User: What is the target, and where does the binder sit on it?

Expert: It is a TNT domain-containing protein from Enterobacterales, possibly just one domain of it. The site is mostly helical and mixes aromatic, polar and positively charged side chains. A 74-residue minibinder lies against it with two helices. All structures and binding effects here are computed predictions, not experimental findings.

User: Here is the target: MHNPSKWVDPFGLSGTSKVISDANSWNRFQARSAGGMFKSRTEAAKAYHLWKKQDWAALEKMMPPGSWPPNNGFVTVEHVVLQPGTKIDRYGGWLDKNGKFNDTGSFVAPAGASFESRALQQSALEKPYTVYEVIKPISAEGGSAIPWFGQPGMGMQYDFQKYGHNIQTLIDGKFIKKIP

And the starting binder, our first working design: MELTRAERRAEQRRRLEEAQRRFEEAERRFEEAVDRSDEAGFDQGELTRAVEGFFDANENYDDVQREFIEFFAQ

This is the structural model for those sequences.
Amino acid sequence: MHNPSKWVDPFGLSGTSKVISDANSWNRFQARSAGGMFKSRTEAAKAYHLWKKQDWAALEKMMPPGSWPPNNGFVTVEHVVLQPGTKIDRYGGWLDKNGKFNDTGSFVAPAGASFESRALQQSALEKPYTVYEVIKPISAEGGSAIPWFGQPGMGMQYDFQKYGHNIQTLIDGKFIKKIP
Amino acid sequence: MELTRAERRAEQRRRLEEAQRRFEEAERRFEEAVDRSDEAGFDQGELTRAVEGFFDANENYDDVQREFIEFFAQ
Repeated sequence: MHNPSKWVDPFGLSGTSKVISDANSWNRFQARSAGGMFKSRTEAAKAYHLWKKQDWAALEKMMPPGSWPPNNGFVTVEHVVLQPGTKIDRYGGWLDKNGKFNDTGSFVAPAGASFESRALQQSALEKPYTVYEVIKPISAEGGSAIPWFGQPGMGMQYDFQKYGHNIQTLIDGKFIKKIP
Repeated sequence: MELTRAERRAEQRRRLEEAQRRFEEAERRFEEAVDRSDEAGFDQGELTRAVEGFFDANENYDDVQREFIEFFAQ
């Protein structure tokens, strides 16, 4: 009956597992929220409270218009390992003046997820859409996307940033390849 | 005074339980203050103090959790 995402009970002390998880939840929420996102400690604490209650409408309302969601947009977060053969996709990147594709983003979804489930701004549809296949195992943070930008969200998203990766580094390291 | 390993283990569990109670009480006060903070005439100083108490309790709890994990990992 405890949250097993990033915490295990290393010694079978089941009565303490929730306690350990809750304290780290605040620290991780802060770490996953953009620097300068909140004007004060009080605003950060209010956002954390609303996030825990899953009051997404109130959470978005307290943020300046156009703000990204706190917690890197995650409802909940787990460490996951994407296995070779997994198909993922993304709306992102750009073509430079020479026509070369570049993408320094770190968020993907399972390939074929509905756009509305990704909780992206509508303008994301104007960006390149790419499907990738995983070639080597990749650590990521994974979980459902907070409803945001007028989208229902709740689709699975993966973020590679904690493990030092973006799309370009994953391509360069041969962790992923584009699928035509 | 010297404590046995069993006595040190019991003390670490007591510290963790005390830190938990302190955190839960601070969280409760913080949540109550946030929920009331939009009411007319609410003392914003009360919210500030509740937030500070929540951060202090979280920091203490984080420290005690770290000590607990390190003790039982040895």

Binder Q20, in the first helix, rests against target V19. Is Q20W likely to make the binder stickier?

Expert: No, likely unchanged. The tryptophan finds no steady partner. Binder E31 gains a salt bridge to target K52 while binder Y61 loses target V19, and these changes may offset each other. Q20 stays.

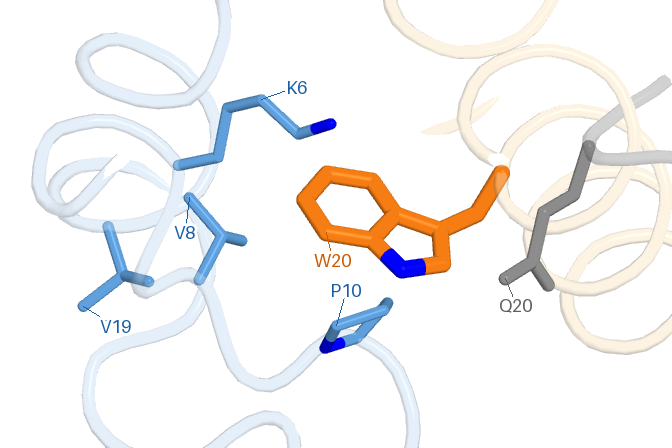
Q20W near target P10 and V19, with the old side chain gray, the new one orange and target residues blue. Only one of the repeated predictions is pictured each time, with dashes for its possible hydrogen bonds; the discussion ignores those that don't recur across predictions.

User: Binder L47, in the second helix, touches target T42. With L47D, would binding get stronger?

Expert: No, it is predicted to weaken, so L47 stays. The variant's placement is uncertain, but partly burying a charge where leucine sat may be costly.

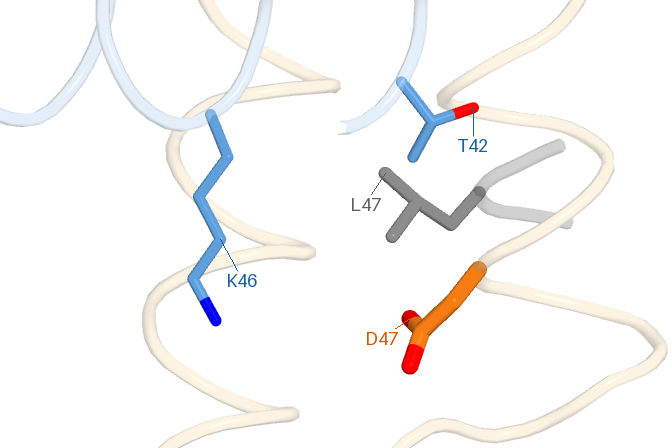
L47D with target T42 and K46.

User: Further along, binder F55 lies against target W26 and R41. Does F55W make the binder less sticky?

Expert: No, it should be about equally sticky in the prediction. There is no reliable structure to show where the larger ring goes, and the substitution is dropped.

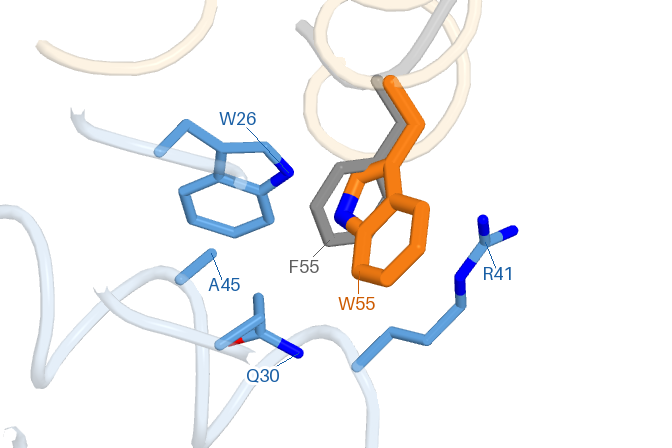
F55W with target W26, Q30, R41 and A45.

User: Binder E31, in the first helix, meets target H49. Is the effect of E31K on affinity positive, negative, or null?

Expert: Negative, as predicted, so E31 remains. The new contacts are uncertain, though a long, positive side chain may be unwelcome near target H49 and K52.

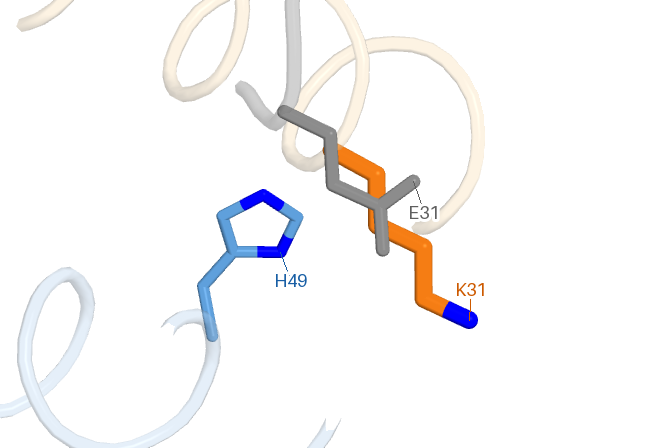
E31K with target H49.

User: Near the binder's C-terminus, F72 touches target F11. Is F72W likely to make it stickier?

Expert: No, likely unchanged. Tryptophan meets target P10 instead, and binder F68 loses target L13. This looks like an exchange of nonpolar contacts without net benefit. F72 stays.

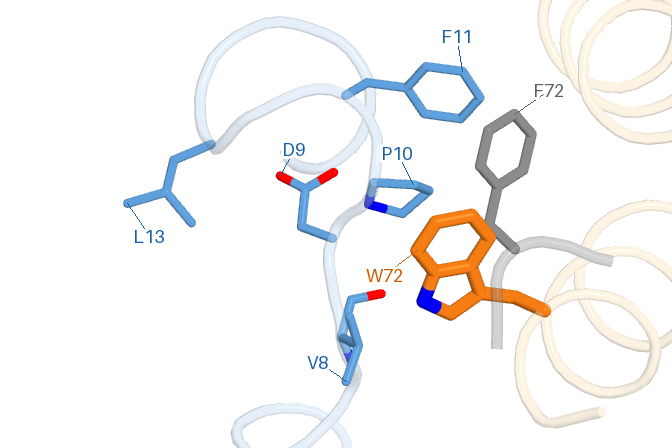
F72W with target P10, F11 and L13.

User: Midway along the second helix, binder N58 touches target W26 and hydrogen-bonds to target N27. Would N58R strengthen binding?

Expert: No, predicted binding stays about the same. Arginine trades those partners for target A23, and the binder shifts. Binder D38 gains a salt bridge to target K46 while binder F54 leaves target Y48, so gains and losses may balance. N58 stays.

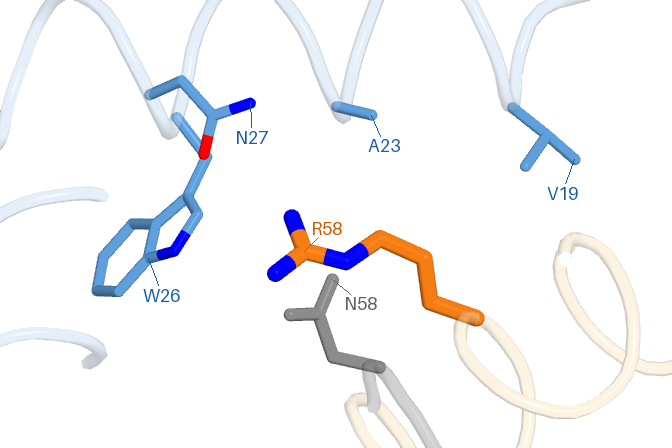
N58R with target A23, W26 and N27.

User: In the same helix, binder Q65 hydrogen-bonds to the backbone of target V19 and I20, and touches I20 and A23. Does Q65Y make the binder less sticky?

Expert: No, it is modelled as about equally sticky. The structure is too uncertain to explain why, and Q65 is retained.

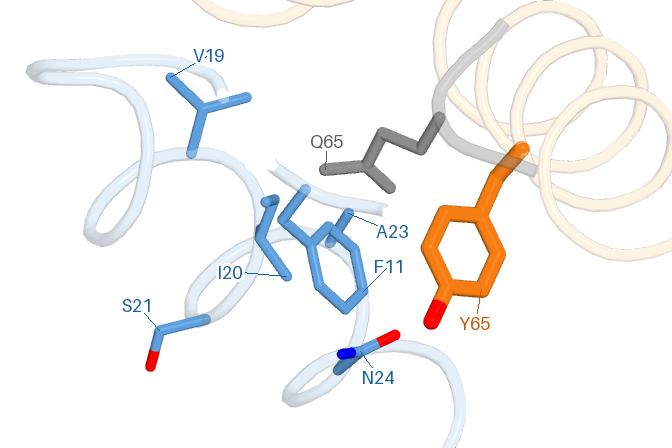
Q65Y with target V19, I20 and A23.

User: Binder R13, early in the first helix, only grazes target L13. Is the effect of R13L positive, negative, or null?

Expert: Null, for predicted affinity. The leucine just brushes target W7, while binder N58 and F68 lose their packing against target W26 and L13, respectively. The position seems too peripheral to matter much, and R13 stays.

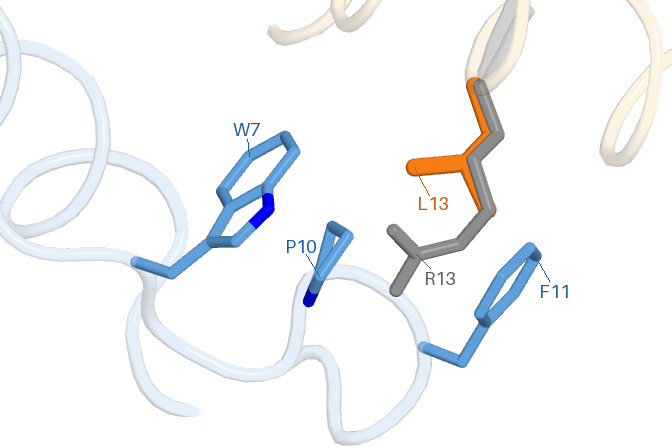
R13L with target W7, P10 and F11, the old binder overlaid on the new pose.

User: Back to binder F55, against target W26 and R41: is F55Y likely to make the binder stickier?

Expert: Yes, it is predicted to be far stickier. Tyrosine keeps both contacts and adds a hydrogen bond to the backbone of target R41. Elsewhere, binder E31 gains a salt bridge to target K52, while binder Y61 loses target V19 and binder Q65 loses its hydrogen bond to target I20.

Tyrosine plausibly preserves the ring's fit while offering a hydroxyl that phenylalanine and tryptophan both lack. F55Y enters the working design.

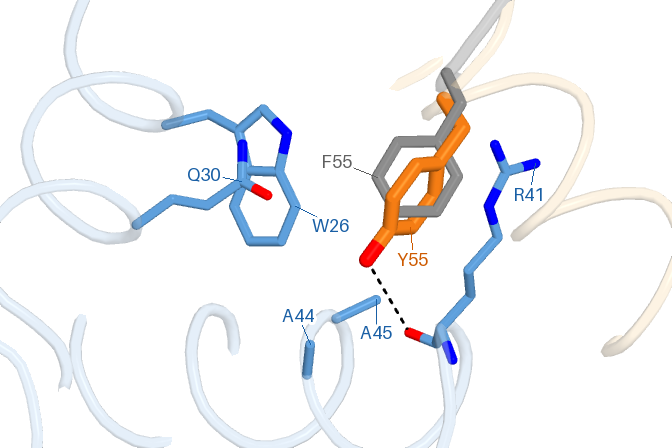
F55Y with target W26, R41 and A44.

User: Binder F30, in the first helix, presses on target A45 and H49. With F30L, would binding get stronger?

Expert: Yes, it is predicted to strengthen. Leucine touches only A45, and binder Y55 loses its hydrogen bond to target R41, so the contacts alone don't explain the gain. A smaller, more flexible side chain may sit more easily against the target helix. F30L is carried forward.

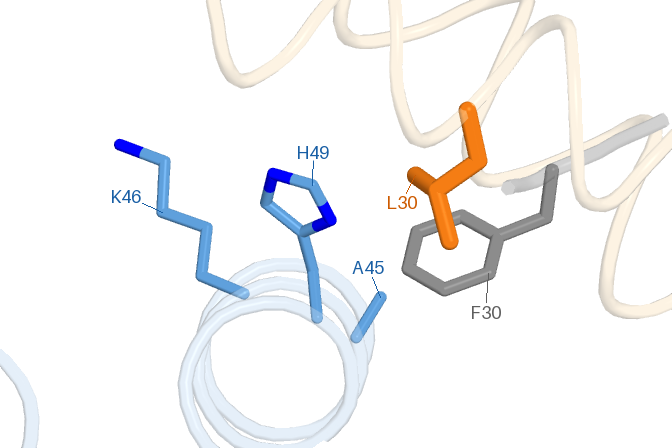
F30L with target A45, K46 and H49.

User: Next door, binder E31 still touches target H49. Does E31G make the binder less sticky?

Expert: No, it is predicted to become stickier. The binder shifts, and the glycine backbone hydrogen-bonds to H49. Binder E27 and D35 gain packing against target K52 and H49, respectively, and binder Y55 regains its hydrogen bond. Removing the side chain probably lets the helices draw closer. E31G joins the working design.

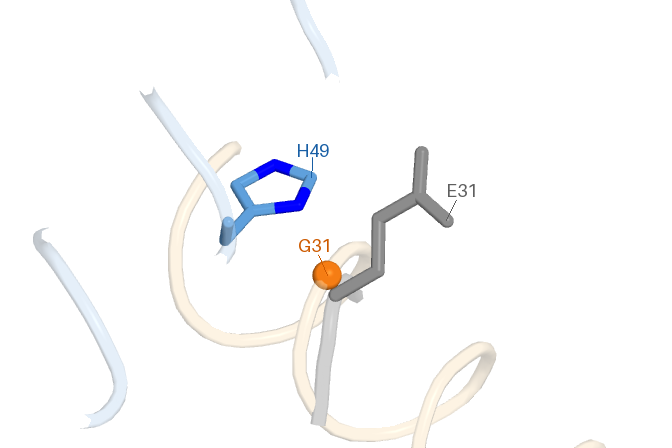
E31G with target H49.

User: With binder G31 bonded through its backbone to target H49, is the effect of G31L positive, negative, or null?

Expert: Negative, for computed affinity. Leucine rests on H49, but the backbone bond goes and the binder moves. Binder Y55 also loses its hydrogen bond, and binder V51 leaves target A45. New contacts, including a salt bridge from binder E52 to target R41, apparently cannot compensate. This step suggests there is little room for a side chain, and G31 stays.

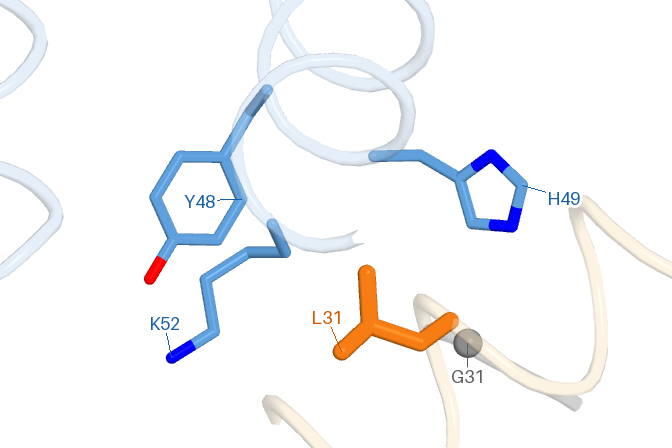
G31L with target Y48, H49 and K52, the old binder overlaid on the new pose.

User: In the second helix, binder Y61 now touches N24 in a target loop. Is Y61L likely to make the binder stickier?

Expert: No, likely unchanged. The binder shifts, yet leucine still reaches N24, suggesting that this contact needs no aromatic ring. Y61 stays.

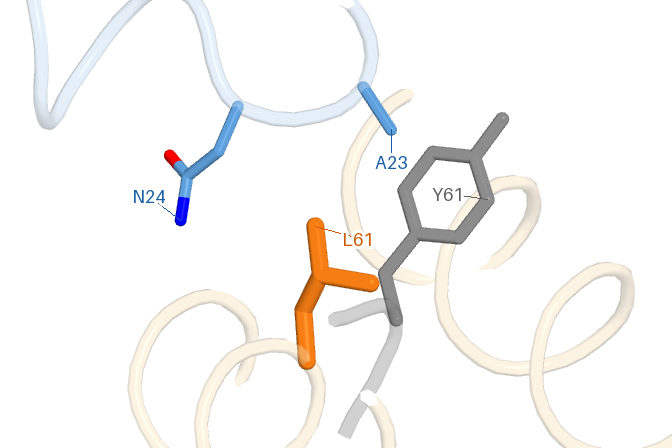
Y61L with target A23 and N24.

User: Binder V34, in the first helix, sits against target K46 and H49. Would V34F strengthen binding?

Expert: No, binding is expected to stay about the same. The ring keeps both partners and also reaches target T42 and A45. However, the binder shifts, losing its G31 hydrogen bond and some packing by its D35 and V51, which may cancel the benefit. V34 stays.

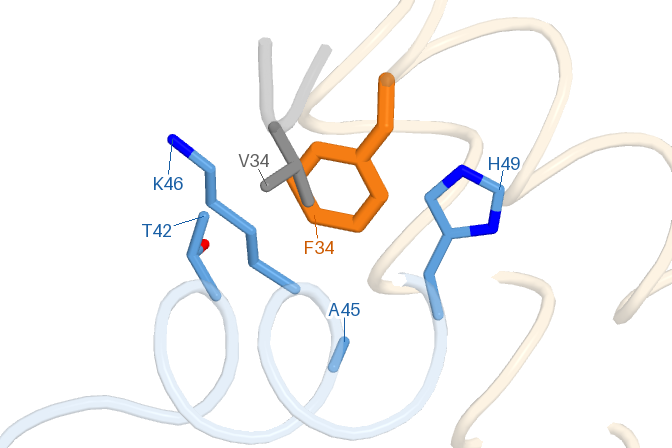
V34F with target T42, A45, K46 and H49.

User: Binder L30 touches target A45. Does L30F, now alongside binder G31, make the binder less sticky?

Expert: Yes, far less sticky in the prediction. Phenylalanine touches target A45 and K46, and the binder shifts. Despite new contacts elsewhere, binder D35 stops packing against target H49, and binder V51 loses target R41 and A45. The ring may wedge the helices apart, which fits both steps at this position. L30 stays.

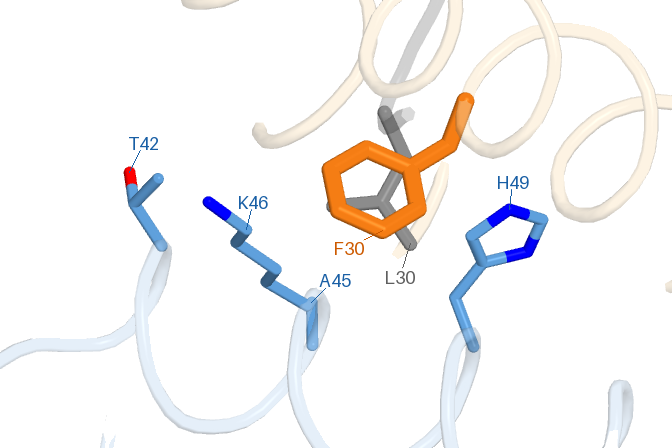
L30F with target A45, K46 and H49.

User: Which design comes out best overall?

Expert: The one carrying F30L, E31G and F55Y, which is predicted to bind far better than the start: MELTRAERRAEQRRRLEEAQRRFEEAERRLGEAVDRSDEAGFDQGELTRAVEGFYDANENYDDVQREFIEFFAQ

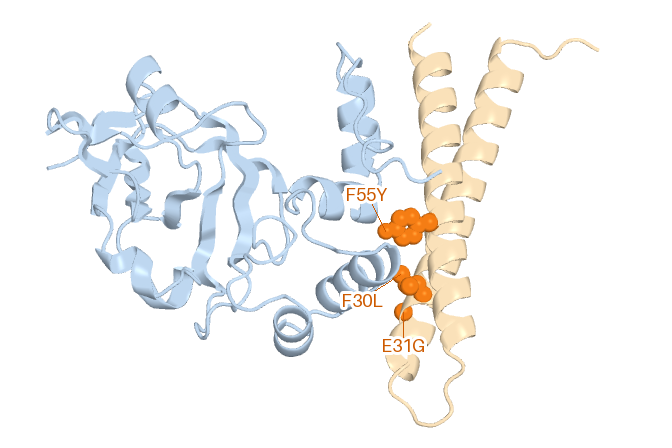
The whole final complex, with the target pale blue, the binder pale orange and side chains that differ from the start as orange spheres.

User: What does this target want from a binder?

Expert: The predictions favor a close fit against the target helix bearing A45 and H49, with leucine at binder position 30 and glycine at 31, whose backbone bonds to H49. At binder position 55 they favor tyrosine, which lies against target W26 and R41 and hydrogen-bonds to the R41 backbone.

Around these, the modelled interface uses binder V34, V51 and F54 for nonpolar packing. The binder's acidic E27 and D35 pair with target K52 and K53, and its N58 and D62 hydrogen-bond to target N27. Most of these supporting roles rest on the structure alone.

The predictions argue against phenylalanine at binder position 30, long or bulky side chains at 31, and aspartate at 47. Larger aromatics at 20, 34, 65 and 72 bring no expected gain, so fit appears to matter more than added bulk.